# Fitting an antibody to the Ubx7 UBX domain

This site on the UBX domain of yeast UBX domain-containing protein 7 mixes hydrophobic side chains with arginines, lysines and glutamates. An antibody must cover the greasy patches without burying charges that have no partner. All structures and outcomes here, however plausible, are computed predictions rather than measurements.

Target: LHSSKCVLQIRMTDGKTLKHEFNSSETLNDVRKWVDVNRTDGDCPYSFHRGIPRVTFKDSDELKTLETLELTPRSALLL

Starting antibody Fv: VH: EVQLVQSGAEVKKPGSSVKVSCKASGGSLYYYTFSWVRQAPGQGLEWMGAIDSVFGEINYAQKFQGRVTITADESTSTAYMELSSLRSEDTAVYYCARAQIVDEDKEYWGQGTLVTVSS VL: NFMLTQPHSVSESPGKTVTISCTRSSGSFGIFNVQWYQQRPGSAPTTVIYENKKRPSGVPDRFSGSIDSSSNSASLTISGLKTEDEADYYCQSNDLRNDALVFGGGTKLTVL

This is the structural model for those sequences.
């Protein structure tokens, strides 16, 4: 199987945007770990949101891969 | 409560353009999407495109790519949809809808704008 | 690309229960949730179900939504049917490949 990349833009609650390239095989939880290390908007709990189409990701989504969540090859998320 | 008020009905000739406006009262475009959906007489709902207020992304349905332009006013209260090269099959009611992205799942629809394309 | 297929019409008597199906032609509904809209004649659509099964404020609990992964279908169920429920109903889901929304063809519900 060919591995593909997943570029995520992540708008934090302070209005600033993180951008990072993940492997498509990484999980949403892997994204959360990266965001927690790199965020500049504090440490309050958050959910991932997508605007178009509108999706709010749930705890049951955390162990799914970025490919399974249909976020590849690129997506924009909000905290 | 947010209300969406659309511009009035229009009668257009084939080959011309129409621009429909959708003004939101009591809100801003931050963390919202505006979608445009049309409905030809006796037909179902057809999504045309959307704009988000967070990233400024604009997405168009493939069918309308090249003929539709969706914009939002620099004030965050009015969205626009312009459809060019009008044909008789573009006769429809055009709706705008606004959805909150984060923390609330509320969706508001405008009253619809009838656009009639006839010679 | 996928299509959402709904029956053209359904009918049932007041007080009974009706189910309107919405079948996705390819791919799964997954996490990209199903919405259901009600449209009365001459009116804009209104949301009766979002995120597969949630009801907006003001929508009675006799409206319910569900997903059946094995048949790749979504259903809107209306129990305790009232004459005011007579309307067109549309399912809607997401086409992530094209960053687009897809509507089903609509179902006319008649309450006899």
């Amino acid at each position: 199987l060919h591995s593909s990349k997943c570029v995520l833009q992540i708008r934090m609650t302070d209005g600033k945007t993180l951008k990072h390239e993940f492997n498509s095989s990484e999980t949403l939880n892997d994204v959360r770990k990266w965001v927690d290390v790199n965020r500049t908007d504090g440490d309050c709990p958050y959910s991932f949101h997508r605007g178009i189409p509108r999706v709010t990701f749930k705890d049951s989504d955390e162990l799914k891969t970025l490919e399974t969540l249909e976020l590849t090859p690129r997506s924009a998320l909000l905290l | 409560e947010v209300q969406l008020v659309q511009s009035g009905a229009e009668v257009k000739k084939p080959g011309s353009s129409v621009k429909v406006s959708c003004k939101a009262s009591g809100g801003s475009l931050y963390y919202y999407t505006f979608s445009w959906v049309r409905q030809a007489p006796g037909q179902g709902l057809e999504w045309m495109g959307a704009i988000d207020s967070v990233f400024g992304e604009i997405n168009y349905a493939q069918k309308f790519q090249g003929r539709v332009t969706i914009t939002a006013d620099e004030s965050t209260s009015t969205a626009y949809m312009e459809l060019s090269s009008l044909r008789s099959e573009d006769t429809a009611v055009y709706y705008c809808a606004r959805a909150q992205i984060v923390d609330e799942d509320k969706e508001y629809w405008g009253q619809g704008t009838l656009v009639t394309v006839s010679s | 690309n996928f299509m959402l297929t709904q029956p053209h019409s359904v009918s049932e008597s007041p007080g009974k229960t009706v189910t309107i199906s919405c079948t996705r032609s390819s791919g799964s509904f997954g996490i990209f949730n199903v919405q259901w809209y009600q449209q009365r004649p001459g009116s804009a659509p209104t949301t009766v179900i979002y995120e597969n099964k949630k009801r907006p404020s003001g929508v009675p609990d006799r409206f319910s939504g569900s997903i059946d992964s094995s048949s790749n279908s979504a259903s809107l169920t209306i129990s305790g049917l009232k004459t005011e429920d007579e309307a067109d109903y549309y399912c809607q889901s997401n086409d992530l490949r094209n960053d687009a929304l897809v509507f089903g063809g609509g179902t006319k519900l008649t309450v006899l």

Numbering is sequential along each chain. Initially, the heavy chain covers target Arg11, His49, Gly51, Ile52 and Ala76 to Leu78, while the light chain meets target Arg50, Pro53, Val55, Lys58, Leu69 and Glu70. Each trial modifies the best design so far, called the incumbent.

## Trial 1

Heavy-chain Gln100→Asp and Val102→Thr, with light-chain Phe32→Asn, leave the prediction about level. Heavy-chain Asp100 gains a backbone hydrogen bond to target Arg54, and threonine, similar in shape to valine, stays against target His49. Light-chain Asn32 gives up the ring's packing on target Val55 and Glu70, perhaps offsetting new hydrogen bonds from heavy-chain Tyr30 and Tyr31. The starting design remains the incumbent.

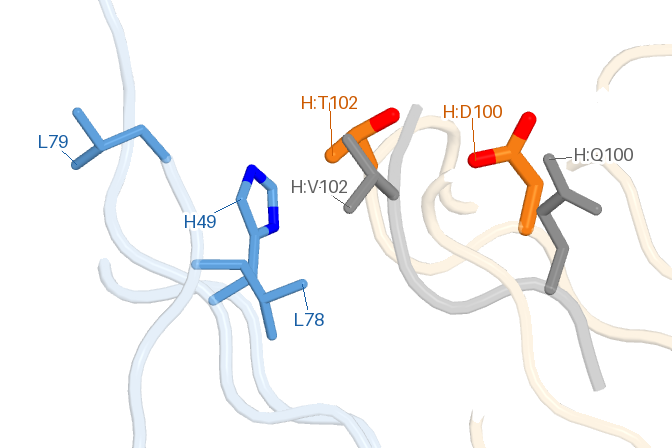
Heavy-chain Val102→Thr and Gln100→Asp, with old side chains gray, new ones orange, and target His49, Leu78 and Leu79 blue. Only one of the repeated predictions is pictured each time, with dashes for its possible hydrogen bonds; the text counts only contacts that most of the models share.

## Trial 2

Heavy-chain Phe55→Ile and Ile101→Leu, with light-chain Glu51→His, are predicted to weaken binding and are dropped. In the incumbent, the phenylalanine lies across target Arg11, Ala76 and Leu77, the isoleucine meets target Gly51 and Leu78, and the glutamate pairs with target Lys58. Losing ring surface or that salt bridge could hurt, but the variant cannot be placed reliably.

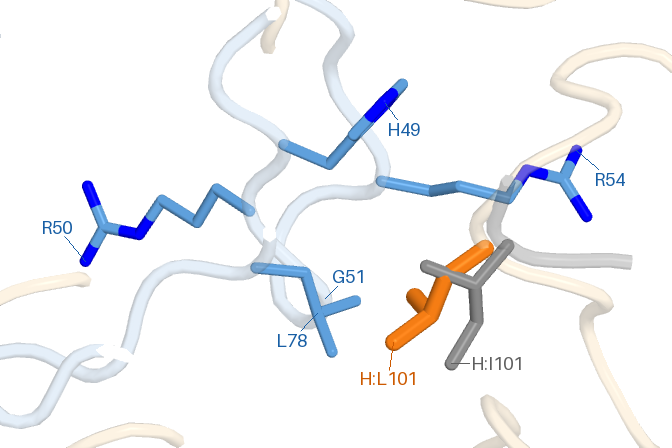
Heavy-chain Ile101→Leu near target His49, Gly51 and Leu78.

## Trial 3

With heavy-chain Val54→Trp and light-chain Ile31→Phe, the design comes out behind in the prediction, so the incumbent stays. The valine sits against target Arg11 and Leu78, and the isoleucine against target Leu69. Aromatic rings may be too bulky at either spot, although the new arrangement is uncertain.

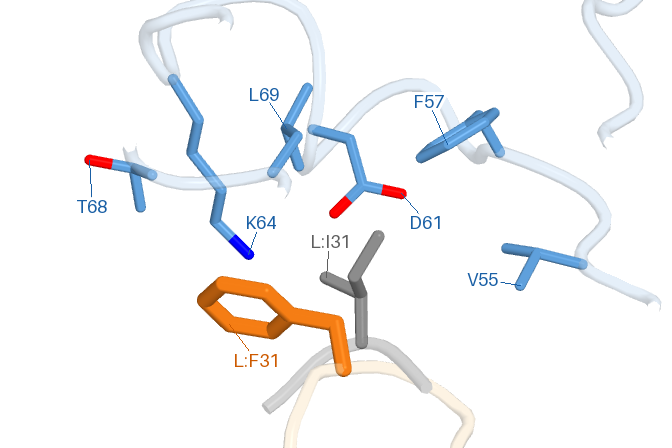
Light-chain Ile31→Phe with target Phe57, Lys64 and Leu69.

## Trial 4

Heavy-chain Tyr31→Phe, Val54→Tyr and Phe55→Arg make the modelled interface deteriorate and are discarded. The original residues together cover the target strands bearing Arg11 and Leu78. No dependable pose emerges, so crowding by the new tyrosine and repulsion between the new arginine and target Arg11 are only possibilities.

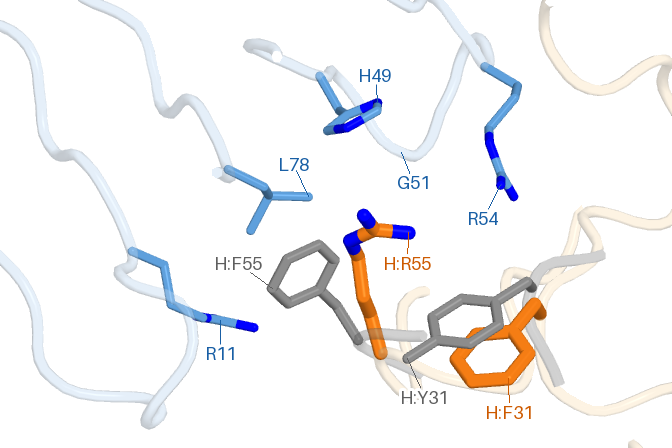
Heavy-chain Phe55→Arg and Tyr31→Phe with target Arg11, His49 and Leu78, the old binder superimposed on the new pose.

## Trial 5

Heavy-chain Phe55→Asp and Ala99→Asp fall behind in the prediction and are not kept. Acids might seem suitable, since the phenylalanine rests on target Arg11 and the alanine grazes target Arg54. However, aspartate cannot replace a broad hydrophobic face, and it is costly to strip of water. Either effect may apply, but the new contacts are unresolved.

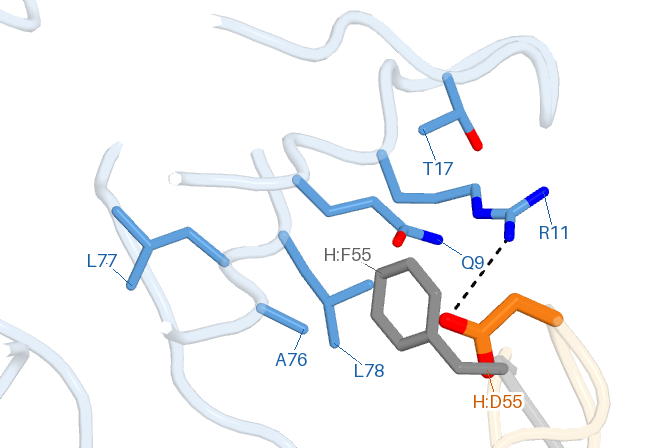
Heavy-chain Phe55→Asp with target Arg11, Ala76 and Leu77.

## Trial 6

Heavy-chain Thr33→Val and light-chain Leu96→Asn leave predicted binding essentially unchanged. Valine preserves contact with target Gly51 and Ile52. Asparagine trades leucine's packing against target Arg50 and Pro53 for hydrogen bonds to target Arg50 and the Glu70 backbone. The antibody shifts, gaining heavy-chain contacts but losing the salt bridge from light-chain Asp99 to target Arg50. These exchanges apparently cancel, and the incumbent stands.

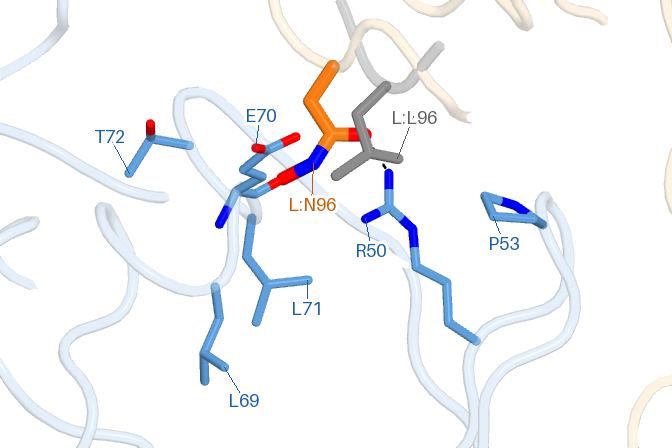
Light-chain Leu96→Asn among target Arg50, Pro53 and Glu70.

## Trial 7

Heavy-chain Phe55→Met and Asp105→Gln roughly tie with the incumbent in the prediction and are not adopted. Methionine might supply some of the ring's hydrophobic contact with target Ala76 and Leu77, and the aspartate only brushes target Arg54. The variant's position is too uncertain to confirm this reading.

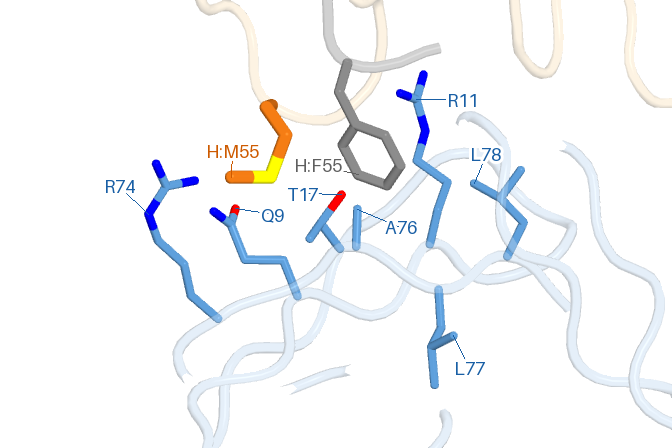
Heavy-chain Phe55→Met with target Gln9, Arg11, Ala76 and Leu77.

## Trial 8

After heavy-chain Ala50→Phe and Ala99→Asp, plus light-chain Phe32→Tyr, the modelled interface deteriorates. The alanines lie just within reach of target Ile52 and Arg54, respectively, and light-chain Phe32 contacts target Val55 and Glu70. Every replacement adds bulk, so crowding is plausible, though no trustworthy structure shows it. The incumbent is retained.

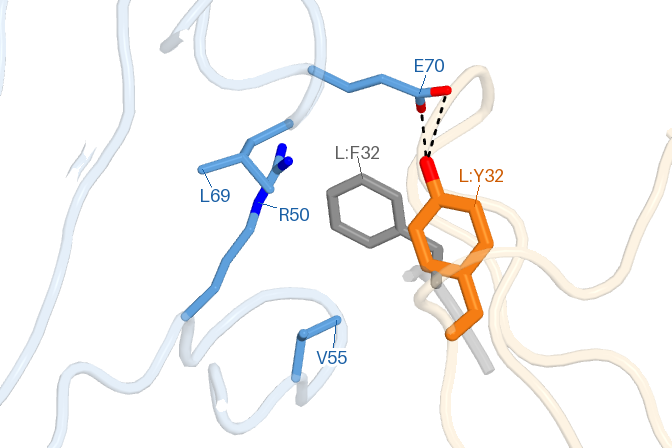
Light-chain Phe32→Tyr with target Val55, Leu69 and Glu70.

## Trial 9

Heavy-chain Ile51→Leu with light-chain Asn33→Glu and Leu96→Trp is predicted to weaken binding, and the set is dropped. Of the original residues, only light-chain Leu96 makes substantial contact, nestling among target Arg50, Pro53 and Glu70. Tryptophan may not fit there, but without a settled pose the cause remains open.

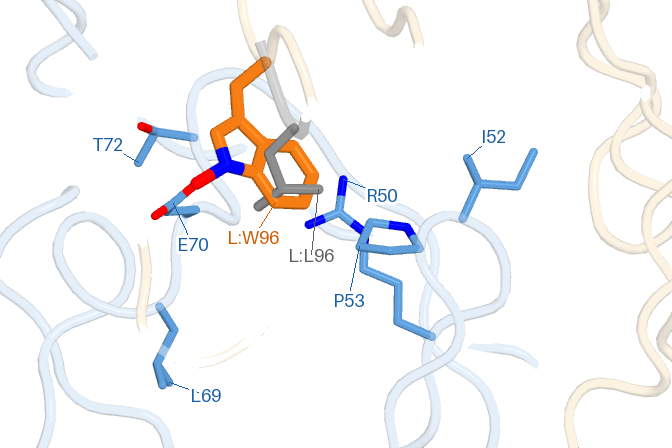
Light-chain Leu96→Trp with target Arg50, Pro53 and Glu70.

## Trial 10

With heavy-chain Asp52→Glu, Val102→Arg and Glu104→Leu, the modelled interface improves greatly, and this design becomes the incumbent. Heavy-chain Glu52 keeps the contact with target Ile52. The arginine still lies against target His49, but also reaches the backbone of target Leu79 with a hydrogen bond that valine's side chain cannot make.

Where glutamate only skimmed target Arg54, heavy-chain Leu104 presses against it and adds a backbone hydrogen bond, while heavy-chain Ala99 and Asp103 also engage it. Arginine has a hydrocarbon stem, which may explain why leucine suits this neighbor. The gain belongs to the replacements jointly.

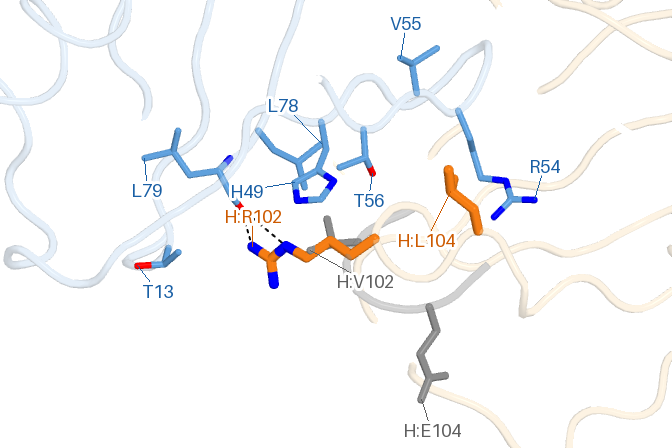
Heavy-chain Val102→Arg and Glu104→Leu with target His49, Arg54, Val55 and Leu79.

## Trial 11

Heavy-chain Ala99→Gly and Gln100→Asp, with light-chain Asp99→Ala, come out ahead in the prediction and are carried forward. The light-chain replacement exchanges a salt bridge to target Arg50 for hydrophobic contact with target Ile52. Exposed salt bridges often contribute little, because water competes for both partners.

Heavy-chain Gly99 has less contact with target Arg54, while Asp100 preserves the backbone hydrogen bond to it. Heavy-chain Asp103 and Leu104 lose theirs, but heavy-chain Thr33 now meets that arginine and hydrogen-bonds to the target Gly51 backbone. The smaller side chains may let the loops settle differently.

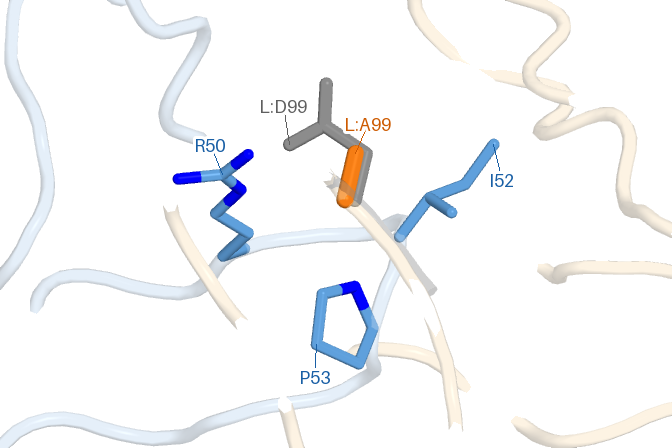
Light-chain Asp99→Ala beside target Arg50, Ile52 and Pro53.

## Trial 12

Heavy-chain Arg102→Ser and Lys106→Glu, with light-chain Arg97→Asn, are predicted to weaken binding sharply and are rejected. Serine retains target His49 but loses target Leu78 and Leu79. Asparagine keeps target Glu70 but forfeits the salt bridge to target Glu67 and hydrogen bonds to target Glu67 and Thr72. Heavy-chain position 106 stays peripheral, so the lost reach of one or both arginines is the likelier cause.

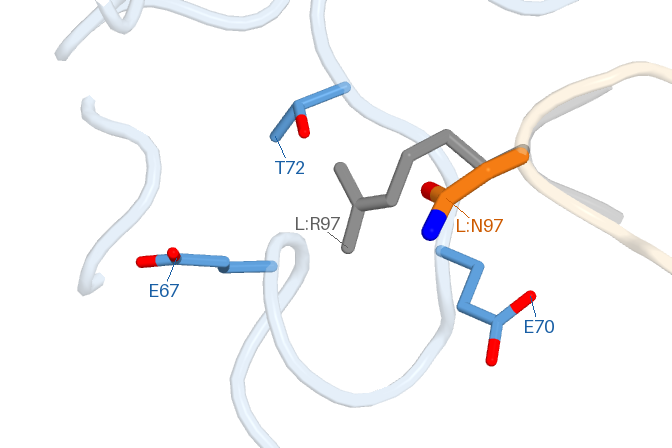
Light-chain Arg97→Asn with target Glu67, Glu70 and Thr72.

## Trial 13

Combining heavy-chain Arg102→Thr with light-chain Ile31→Asp and Asp95→Ser puts the design behind in the prediction. Light-chain Asp31 swaps contact with target Leu69 for a salt bridge to target Lys64, and the serine removes a negative charge near target Glu70. These apparent benefits may be outweighed: threonine misses target Leu78 and Leu79, and light-chain Arg97 loses its salt bridge to target Glu67. The incumbent holds.

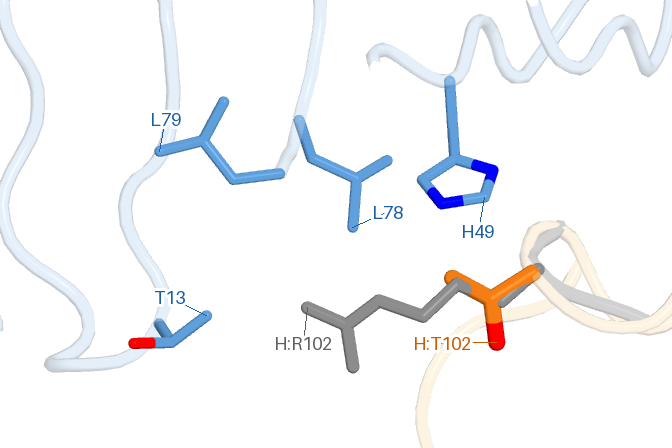
Heavy-chain Arg102→Thr with target His49, Leu78 and Leu79.

## Trial 14

Light-chain Phe32→Asn and Lys53→Asp are predicted to strengthen binding slightly, giving a new incumbent. The asparagine donates a hydrogen bond to target Glu70, which the ring merely rested against, and light-chain Ile31 now touches that glutamate too. Light-chain position 53 makes no consistent contact, though its charge could act at a distance. The same asparagine lacks this bond in trial 1, so its value probably depends on context.

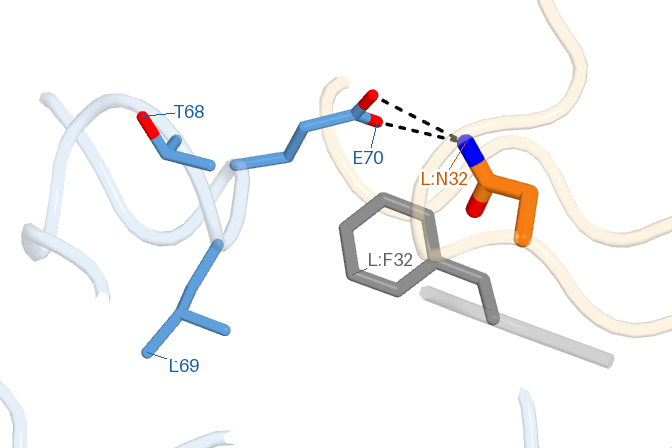
Light-chain Phe32→Asn near target Thr68, Leu69 and Glu70.

## Trial 15

Heavy-chain Val54→Leu and Ile101→Gln make little difference to the prediction, and the incumbent stays. Leucine reproduces valine's contacts with target Arg11 and Leu78. Glutamine keeps target Gly51 but trades target Leu78 for a backbone hydrogen bond to target His49. Elsewhere, heavy-chain Arg102 regains target Leu78 while heavy-chain Glu57 loses its salt bridge to target Arg74, suggesting a balanced exchange.

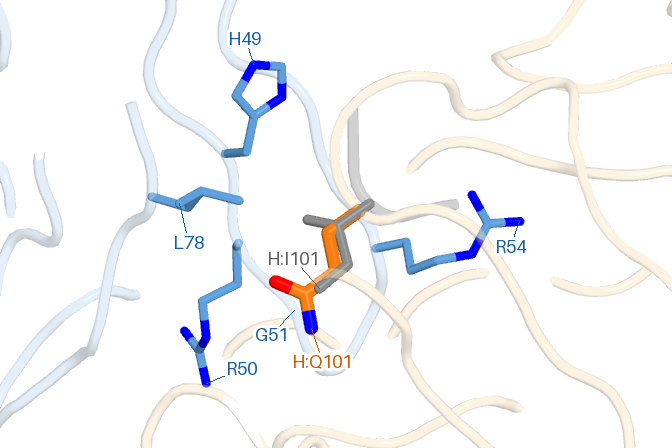
Heavy-chain Ile101→Gln with target His49, Gly51 and Leu78.

## The resulting design

The best design comes from trial 14 and is far ahead of the start in the prediction. It carries heavy-chain Asp52→Glu, Ala99→Gly, Gln100→Asp, Val102→Arg and Glu104→Leu, plus light-chain Phe32→Asn, Lys53→Asp and Asp99→Ala. Its interface is modelled with confidence.

Final sequences: VH: EVQLVQSGAEVKKPGSSVKVSCKASGGSLYYYTFSWVRQAPGQGLEWMGAIESVFGEINYAQKFQGRVTITADESTSTAYMELSSLRSEDTAVYYCARGDIRDLDKEYWGQGTLVTVSS VL: NFMLTQPHSVSESPGKTVTISCTRSSGSFGINNVQWYQQRPGSAPTTVIYENDKRPSGVPDRFSGSIDSSSNSASLTISGLKTEDEADYYCQSNDLRNAALVFGGGTKLTVL

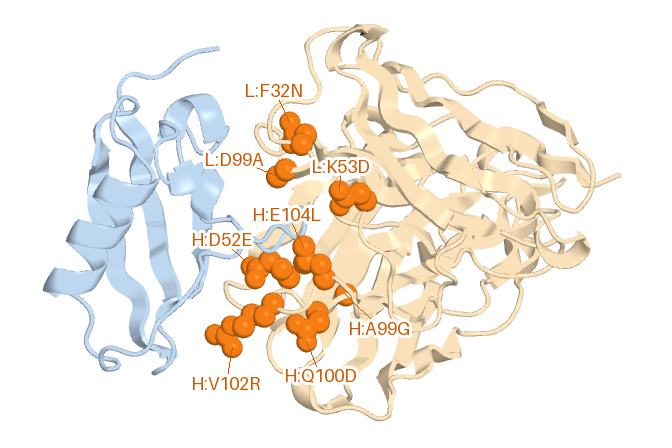
The final complex, with the target pale blue, the antibody pale orange and side chains that differ from the start as orange spheres.

## What this target wants

Because replacements always come in groups, preferences at single positions are inferences. In the heavy chain, the predictions favor a long hydrogen-bond donor at 102, with arginine reaching the target Leu79 backbone, and leucine at 104 against target Arg54 and Val55. They also favor a tiny residue at heavy-chain 99, a modest aliphatic one at 54, and phenylalanine or possibly methionine at 55 over the target's strands.

In the light chain, they favor Arg97 for target Glu67 and Thr72, Ala99 against target Ile52, Ile31 against target Leu69 and, more tentatively, Asn32 for target Glu70. Light-chain Leu96 makes broad contact around target Pro53, although asparagine appears tolerated.

The predictions discourage shortening either arginine, putting aspartate at heavy-chain 99 or a charge at heavy-chain 55, and placing aromatic rings at heavy-chain 54 or light-chain 31 and 96. On this surface, reach and fit appear to count for more than simply putting opposite charges near each other.